Substitutions in a minibinder against SepF

The target is the cell division inhibitor SepF from Lentzea flaviverrucosa.

Target sequence: MRLDDTAKFQPTAYRDLRSLGETYRDGQPVLLDLTDTSDADAKRFVDVSAGLVFHARGSMDKVSSRVFILTPPLKNPKQRDLG

Starting binder sequence: MSFNKDLEKLTKEELIEYLEEMKEEGEEYEPGGAYSIIDDEMIEEYKNFSREELILVVMVLQMYPELGIDFSKKKELEESRDFILEAVEEYKKQ

Modelled complex:
């Protein structure tokens, strides 16, 4: 497996989630690593990531303590037919 | 272990019941754990949320135990409740 198949993010500020969101919306899986993140920021980052994943109809899974993987859906979320 | 996949199968009523079970589980097994965020007033307010908004709430609350934070402190509880509401409001804008 090539490393560029999954983008690793260790955000240090809320604004860093913009790059995460762009990467995720481009269809790349994202590894969200919060192990060095403050408690307050970790909660906010989880909340934002959950909303992103749920809106896109992707999935979010635990890898280990404070580490999650965000998997995009098979189709482009912006063009998804909701019927 | 997808946090959101199984939740999408639940009705609004089942999601509210799940929140009640999470609250009771926290009180019984892990006082001061993440499920301490859930209280009766919060659940009563959440009954006014849509099904999708409730899925987001439960999804977030299932992830919070993985953060290892001490939720016994009032400031942590209030901050967490505020952050969850902000996430719901942001989701509604989309």
């Amino acid at each position: 497996m090539r490393l560029d198949d999954t983008a690793k993010f260790q955000p240090t500020a809320y604004r860093d989630l913009r790059s995460l969101g762009e990467t995720y919306r481009d269809g790349q899986p994202v590894l969200l690593d919060l192990t060095d993140t403050s408690d307050a920021d970790a909660k906010r980052f989880v909340d934002v990531s959950a909303g992103l994943v749920f809106h896109a109809r992707g999935s979010m899974d635990k890898v280990s303590s404070r580490v999650f993987i965000l998997t995009p859906p098979l189709k482009n979320p912006k063009q998804r037919d909701l019927g | 272990m997808s946090f959101n996949k199984d939740l999408e199968k639940l009705t609004k009523e089942e999601l509210i019941e799940y929140l009640e079970e999470m609250k009771e589980e926290g009180e019984e097994y892990e006082p001061g754990g993440a499920y301490s965020i859930i209280d009766d007033e919060m659940i009563e307010e959440y009954k006014n949320f849509s099904r999708e908004e409730l899925i987001l709430v439960v999804m977030v609350l299932q992830m919070y135990p993985e953060l290892g934070i001490d939720f016994s402190k009032k400031k942590e509880l209030e901050e967490s409740r505020d952050f969850i509401l902000e996430a719901v409001e942001e989701y509604k804008k989309q």

All structures and binding effects here are computed rather than measured, and they may be mistaken.

Trial 1. With M59L and E76W, predicted binding comes out far weaker than for the starting design, the first running best. Originally, the binder's Met59, in helix 4, rests against target Ala50, while its Glu76, in helix 5, forms a salt bridge with target Lys43 despite lying near the like-charged Asp39. The variant cannot be placed reliably. Tryptophan removes a charge partner and leucine shortens a flexible side chain, so either could be responsible.

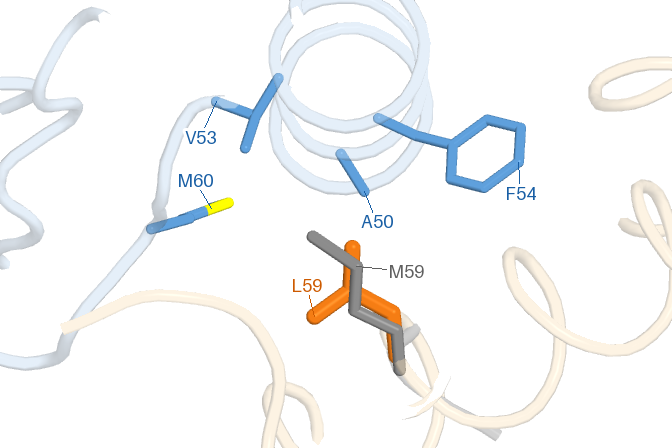
M59L near target Ala50, Val53, Phe54 and Met60, with the old side chain gray, the new one orange and target residues blue. These views use one predicted model apiece and draw its polar contacts as dashes; a bond that most other predictions lack is treated as absent in the text.

Trial 2. The binder bearing E52T and A87H is predicted to underperform the running best by a wide margin. Binder Glu52, in helix 4, normally lies against target Phe54, and binder Ala87, in helix 5, against target Asp47. No dependable binding arrangement emerges for the variant. Histidine may be too large for the alanine's place, though the threonine's effect cannot be separated out.

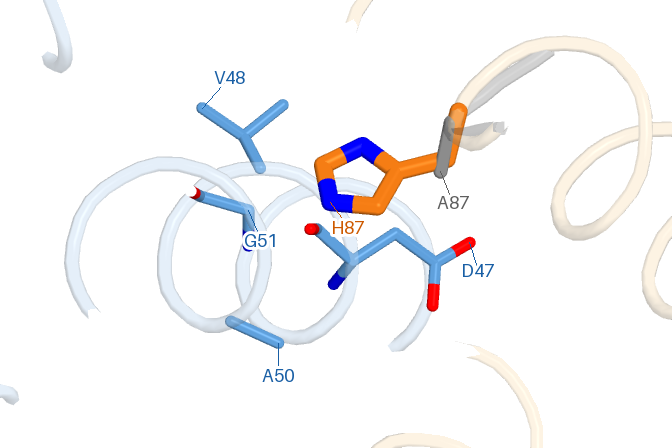
A87H laid onto the earlier design's pose, with target Asp47, Val48, Ala50 and Gly51.

Trial 3. Flag on S2D with E52Y: possible large loss of predicted affinity. The binder's Ser2, in the N-terminal loop, makes a backbone hydrogen bond to target Asp61, and its Glu52 touches target Phe54. The variant's position on the target is uncertain. Aspartate might be repelled by Asp61, or tyrosine might crowd Phe54.

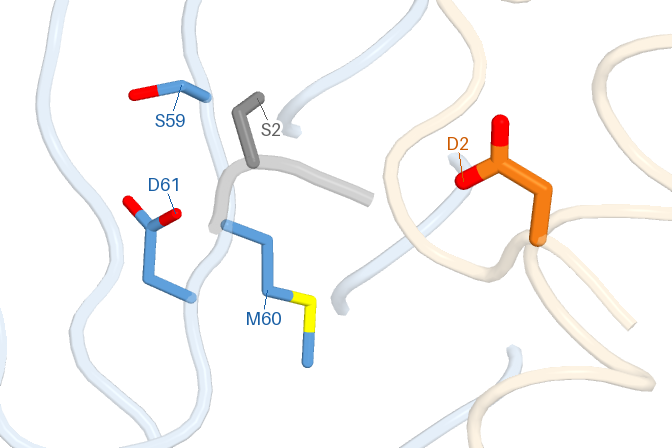
S2D laid onto the earlier design's pose, with target Ser59, Met60 and Asp61.

Trial 4. With F49M, computed binding is far weaker than for the running best. Binder Phe49 sits in the loop before helix 4 and has no lasting contact with the target, yet the variant no longer docks convincingly. The contacts do not explain this. The aromatic ring may support the binder's own fold.

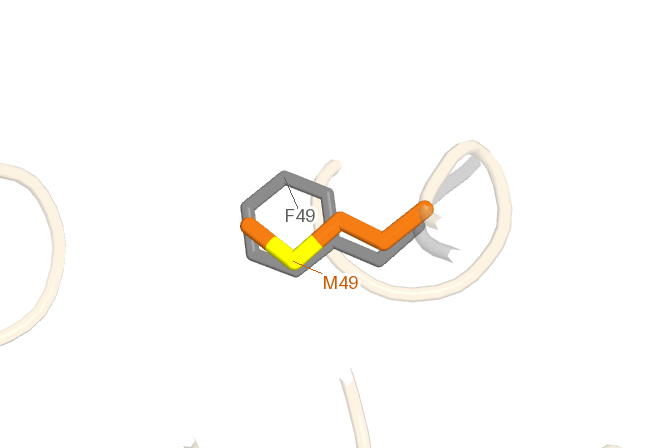
F49M, with no target residue near enough to be drawn.

Trial 5. The binder bearing Y18K and E52D outperforms the running best in the prediction, and both substitutions are carried forward. Binder position 18, in helix 2, stays off the interface. Asp52 keeps the glutamate's contact with target Phe54 and adds a salt bridge to target Arg57. The binder's Lys5 also gains hydrogen bonds to the backbone of target Arg57 and Gly58, and settles against Ser59. Better anchoring of this target loop is a plausible reason, but neither substitution can be credited alone.

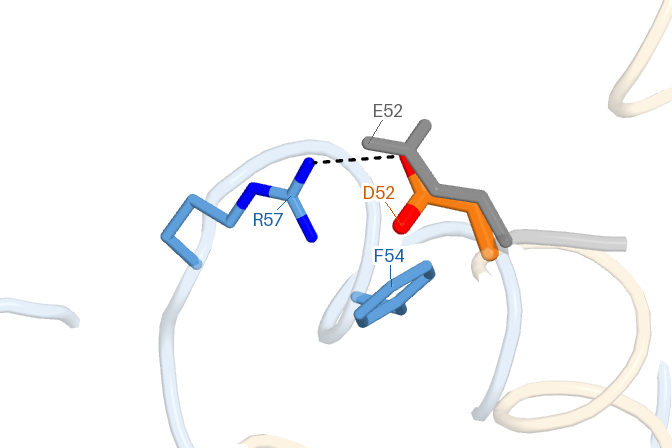
E52D with target Phe54 and Arg57.

Trial 6. Flag on Y64G: possible large drop in modelled affinity. The binder's Tyr64, in helix 4, covers target Lys43, Val46 and Asp47 and hydrogen-bonds to Asp47. Glycine only grazes Lys43. Farther away, binder Asn4 loses its hydrogen bond to the backbone of target Met60, and binder Lys5 loses those to Arg57 and Gly58. Removing the ring probably leaves a gap that unsettles the wider interface.

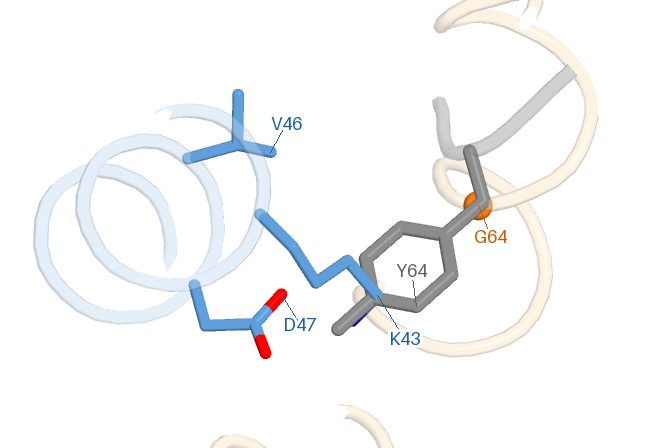
Y64G with target Lys43, Val46 and Asp47.

Trial 7. With Y64H, binding is expected to be far weaker than for the running best. The variant finds no trustworthy placement. Histidine is aromatic and can form hydrogen bonds, but it is shorter and more polar than tyrosine. Together with the glycine result, this suggests the site needs both a broad ring over target Lys43 and Val46 and the reach to bond with Asp47.

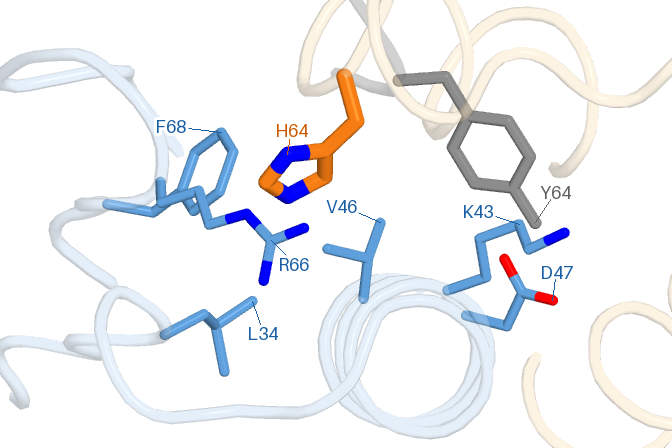
Y64H laid onto the earlier design's pose, with target Lys43, Val46, Asp47, Arg66 and Phe68.

Trial 8. The binder bearing N48K is predicted to outperform the running best, and the lysine is kept from here on. Binder position 48, in helix 3, makes no persistent contact with the target as either residue, so contacts offer no explanation. Lysine generally suits a helix better than asparagine and also offsets some of this acidic binder's charge, either of which might help indirectly.

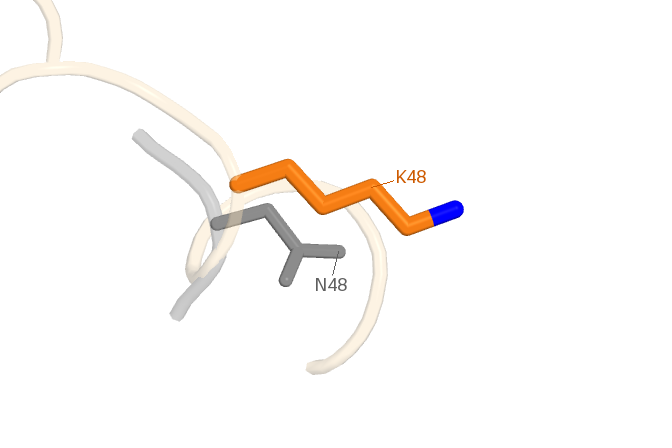
N48K, with no target residue near enough to be drawn.

Trial 9. Flag on M63F: possible loss of predicted affinity. In the running best, binder Met63 reaches from helix 4 to target Val46, Met60 and Phe68. Phenylalanine keeps Met60 and Phe68 but trades Val46 for Asp61. Binder Phe3 loses target Phe68, and binder Met59 shifts from target Val53 and Met60 to Phe54. The rigid ring seems to disturb a nonpolar cluster that flexible methionine fits better.

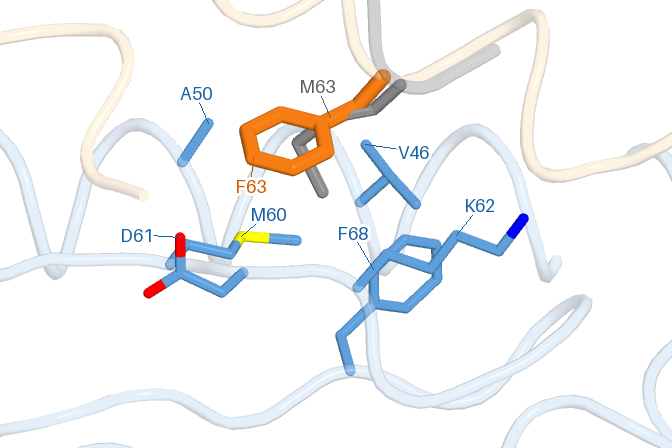
M63F with target Val46, Met60, Asp61 and Phe68.

Trial 10. With F3Y and F83H, modelled binding falls far below that of the running best. At binder position 3, tyrosine preserves the backbone pairing with target Met60 and the contacts with Asp61, Lys62 and Phe68, but no longer nestles against Met60. In binder helix 5, Phe83 spans target Ala40, Lys43 and Arg44, whereas histidine reaches only Arg44. Binder Lys5 also loses its bond to target Gly58, and binder Met59 leaves target Val53 and Met60. Both new rings are more polar, and either may weaken the nonpolar packing.

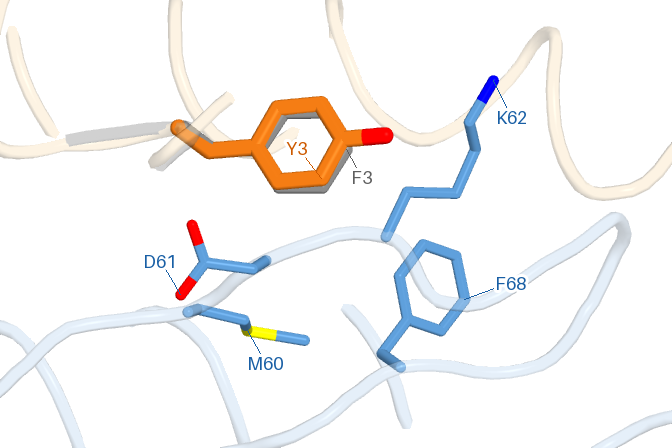
F3Y with target Met60, Asp61, Lys62 and Phe68.

Trial 11. The binder bearing S2A and E79R greatly underperforms the running best in the computation. Binder Ala2 retains the hydrogen bond to target Asp61, which runs through the backbone. In binder helix 5, however, the salt bridge from Glu79 to target Lys43 gives way to an arginine close to that same positive charge. The reversal is the likelier cause, although this pair does not isolate it.

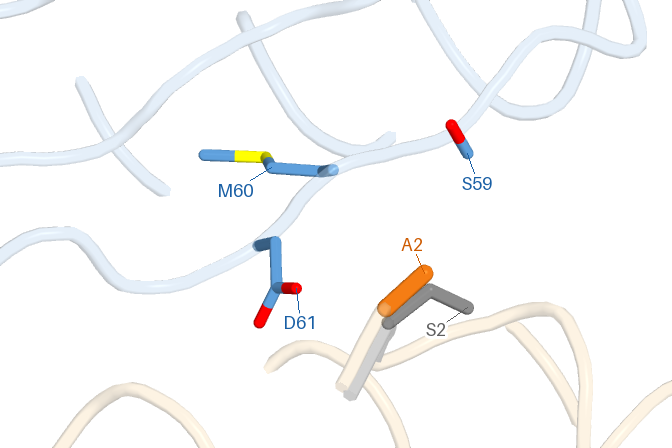
S2A with target Ser59, Met60 and Asp61.

Trial 12. Flag on E79R alone: possible large loss of computed affinity. The salt bridge again disappears, and the binder's Arg79 makes only glancing contact with target Lys43. Binder Phe71 comes up against that lysine without making up the loss. The charge reversal is therefore enough to account for the previous outcome, leaving the effect of S2A unknown. Lys43 appears to need an acidic partner here.

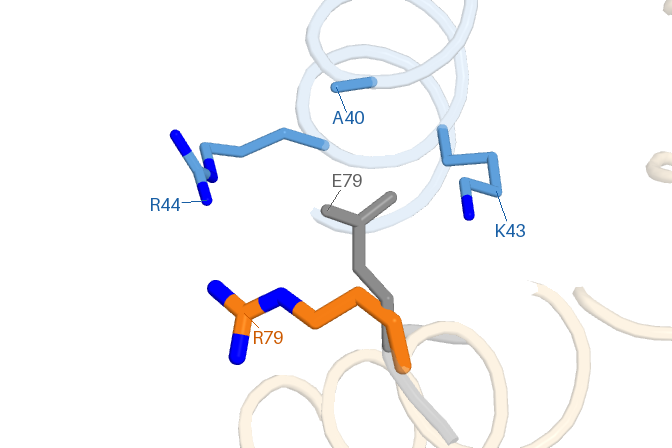
E79R with target Ala40, Lys43 and Arg44.

Trial 13. With E76R and E86P, predicted binding is far weaker than for the running best. These glutamates in binder helix 5 form salt bridges with target Lys43 and Arg44, respectively, and the variant has no reliable bound arrangement. Neither replacement can supply the negative charge, and proline may also kink the helix. Their separate contributions are unresolved.

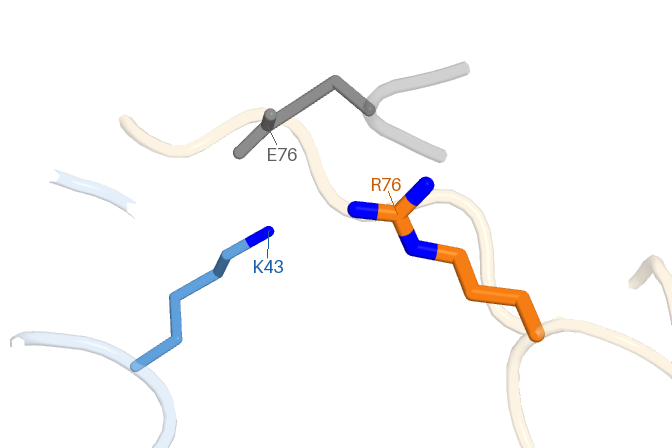
E76R laid onto the earlier design's pose, with target Lys43.

Trial 14. The binder bearing F49M and D52E is expected to perform far worse than the running best. Like the aspartate, binder Glu52 touches target Phe54 and forms a salt bridge with Arg57, while binder position 49 remains off the interface. These unchanged contacts do not explain the decline. F49M is the main suspect given trial 4, but a cost from the longer acid cannot be excluded.

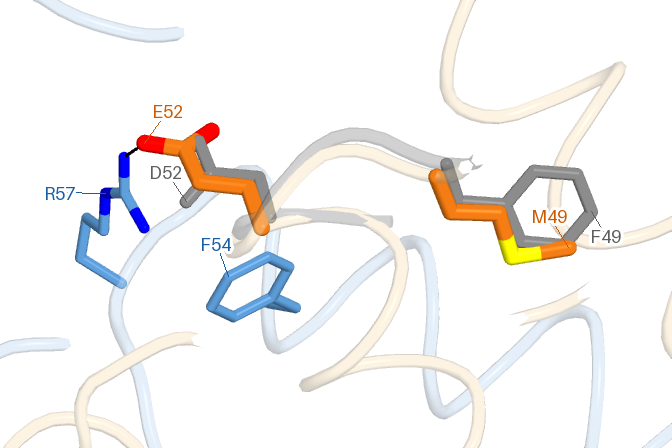
D52E and F49M, with target Phe54 and Arg57.

Trial 15. Flag on E86Y: possible large fall in predicted affinity. Binder Glu86 pairs with target Arg44, whereas tyrosine holds no consistent contact with the target. An aromatic ring can stack against arginine, but that does not happen in this model. The lost salt bridge is the probable cause, and it may contribute in trial 13 as well.

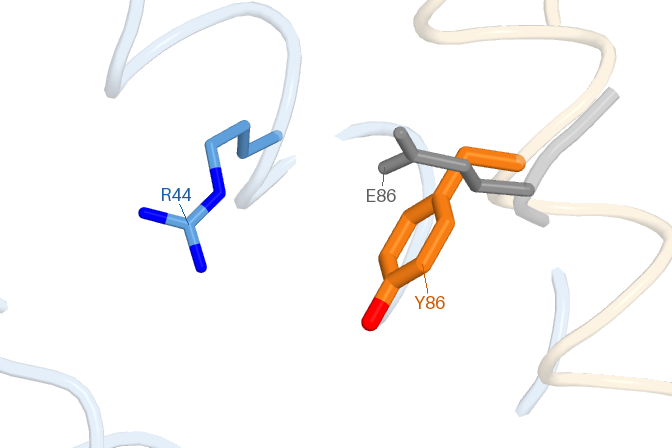
E86Y with target Arg44.

Trial 16. With I69F, computed binding comes out far weaker than for the running best. Both residues, in the binder loop after helix 4, touch target Asp39 and Lys43. The losses occur nearby: binder Met63 leaves target Phe68, binder Tyr64 no longer lies against target Asp47, and binder Glu66 loses its backbone pairing with target Arg66. The larger ring probably nudges the end of helix 4 out of position.

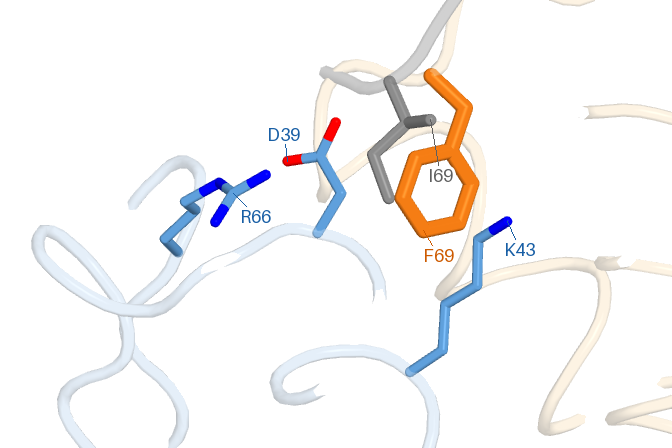
I69F with target Asp39, Lys43 and Arg66.

Trial 17. The binder bearing F3Y and N4Q underperforms the running best by a large predicted margin. Binder Tyr3 still touches target Met60 and Asp61, but loses Lys62 and Phe68 and exchanges its backbone pairing with Met60 for a bond to Asp61. Binder Gln4 keeps the bond to target Gly58, drops the one to Met60 and leans on Ser59. Binder Lys5 loses its hold on target Arg57, Gly58 and Ser59, while binder Met59 gains target Phe54. The N-terminal segment appears to slip along the target strand, though neither substitution is tested alone.

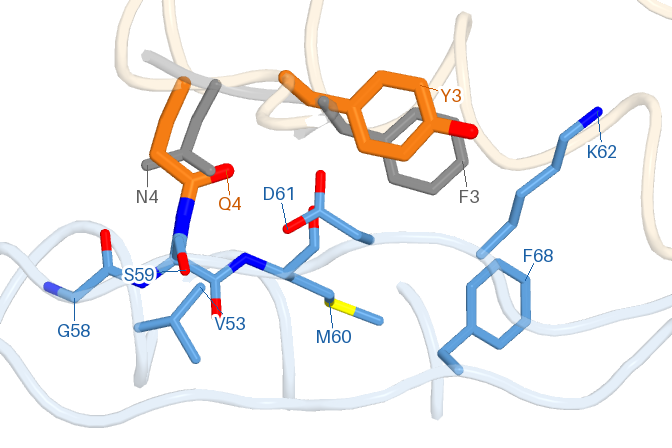
F3Y and N4Q, with target Gly58, Ser59, Met60, Asp61, Lys62 and Phe68.

Trial 18. Flag on A87R: possible large loss of modelled affinity. Binder Ala87 sits against target Asp47, so arginine might seem a natural charge partner, yet the variant cannot be docked with any certainty. As with histidine in trial 2, the likely problem is too little room for a large side chain.

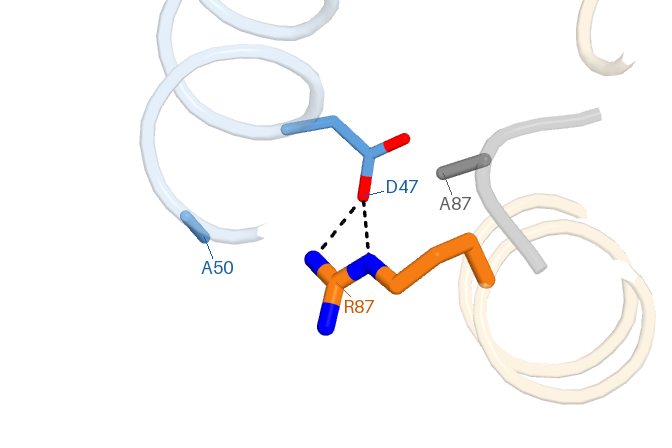
A87R with target Asp47 and Ala50.

The best design overall comes from trial 8 and carries Y18K, N48K and E52D. It is predicted to bind far better than the starting design, and its interface is modelled with confidence.

Final binder sequence: MSFNKDLEKLTKEELIEKLEEMKEEGEEYEPGGAYSIIDDEMIEEYKKFSRDELILVVMVLQMYPELGIDFSKKKELEESRDFILEAVEEYKKQ

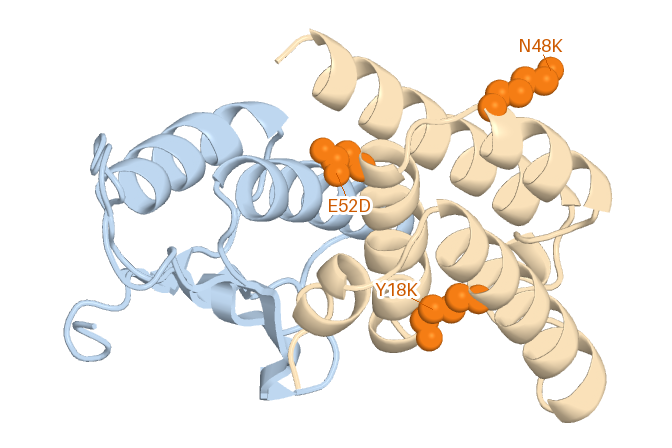
The final complex, with the target pale blue, the binder pale orange and side chains that differ from the start shown as orange spheres.

Against SepF, the predictions favor acidic partners for target Lys43 and Arg44, supplied by binder Glu76, Glu79 and Glu86, with Phe83 lying across both basic side chains. The evidence is clearest at binder positions 79 and 86. Around target Val46 and Asp47, they favor the ring and hydroxyl of binder Tyr64, a small residue at binder position 87, and isoleucine over phenylalanine at position 69. The nonpolar patch of target Val46, Met60 and Phe68 suits flexible methionine at binder position 63.

Along the target's strand and adjoining loop, the favored arrangement has binder Phe3 paired with Met60, Asn4 and Lys5 bonding to backbone atoms, and an acid at position 52 facing target Arg57. Away from the interface, the predictions favor keeping binder Phe49 and Lys48. They argue against removing or reversing the acidic charges, shrinking the binder's Tyr64, and adding bulk where the fit is already close, even when the new side chain offers an attractive charge.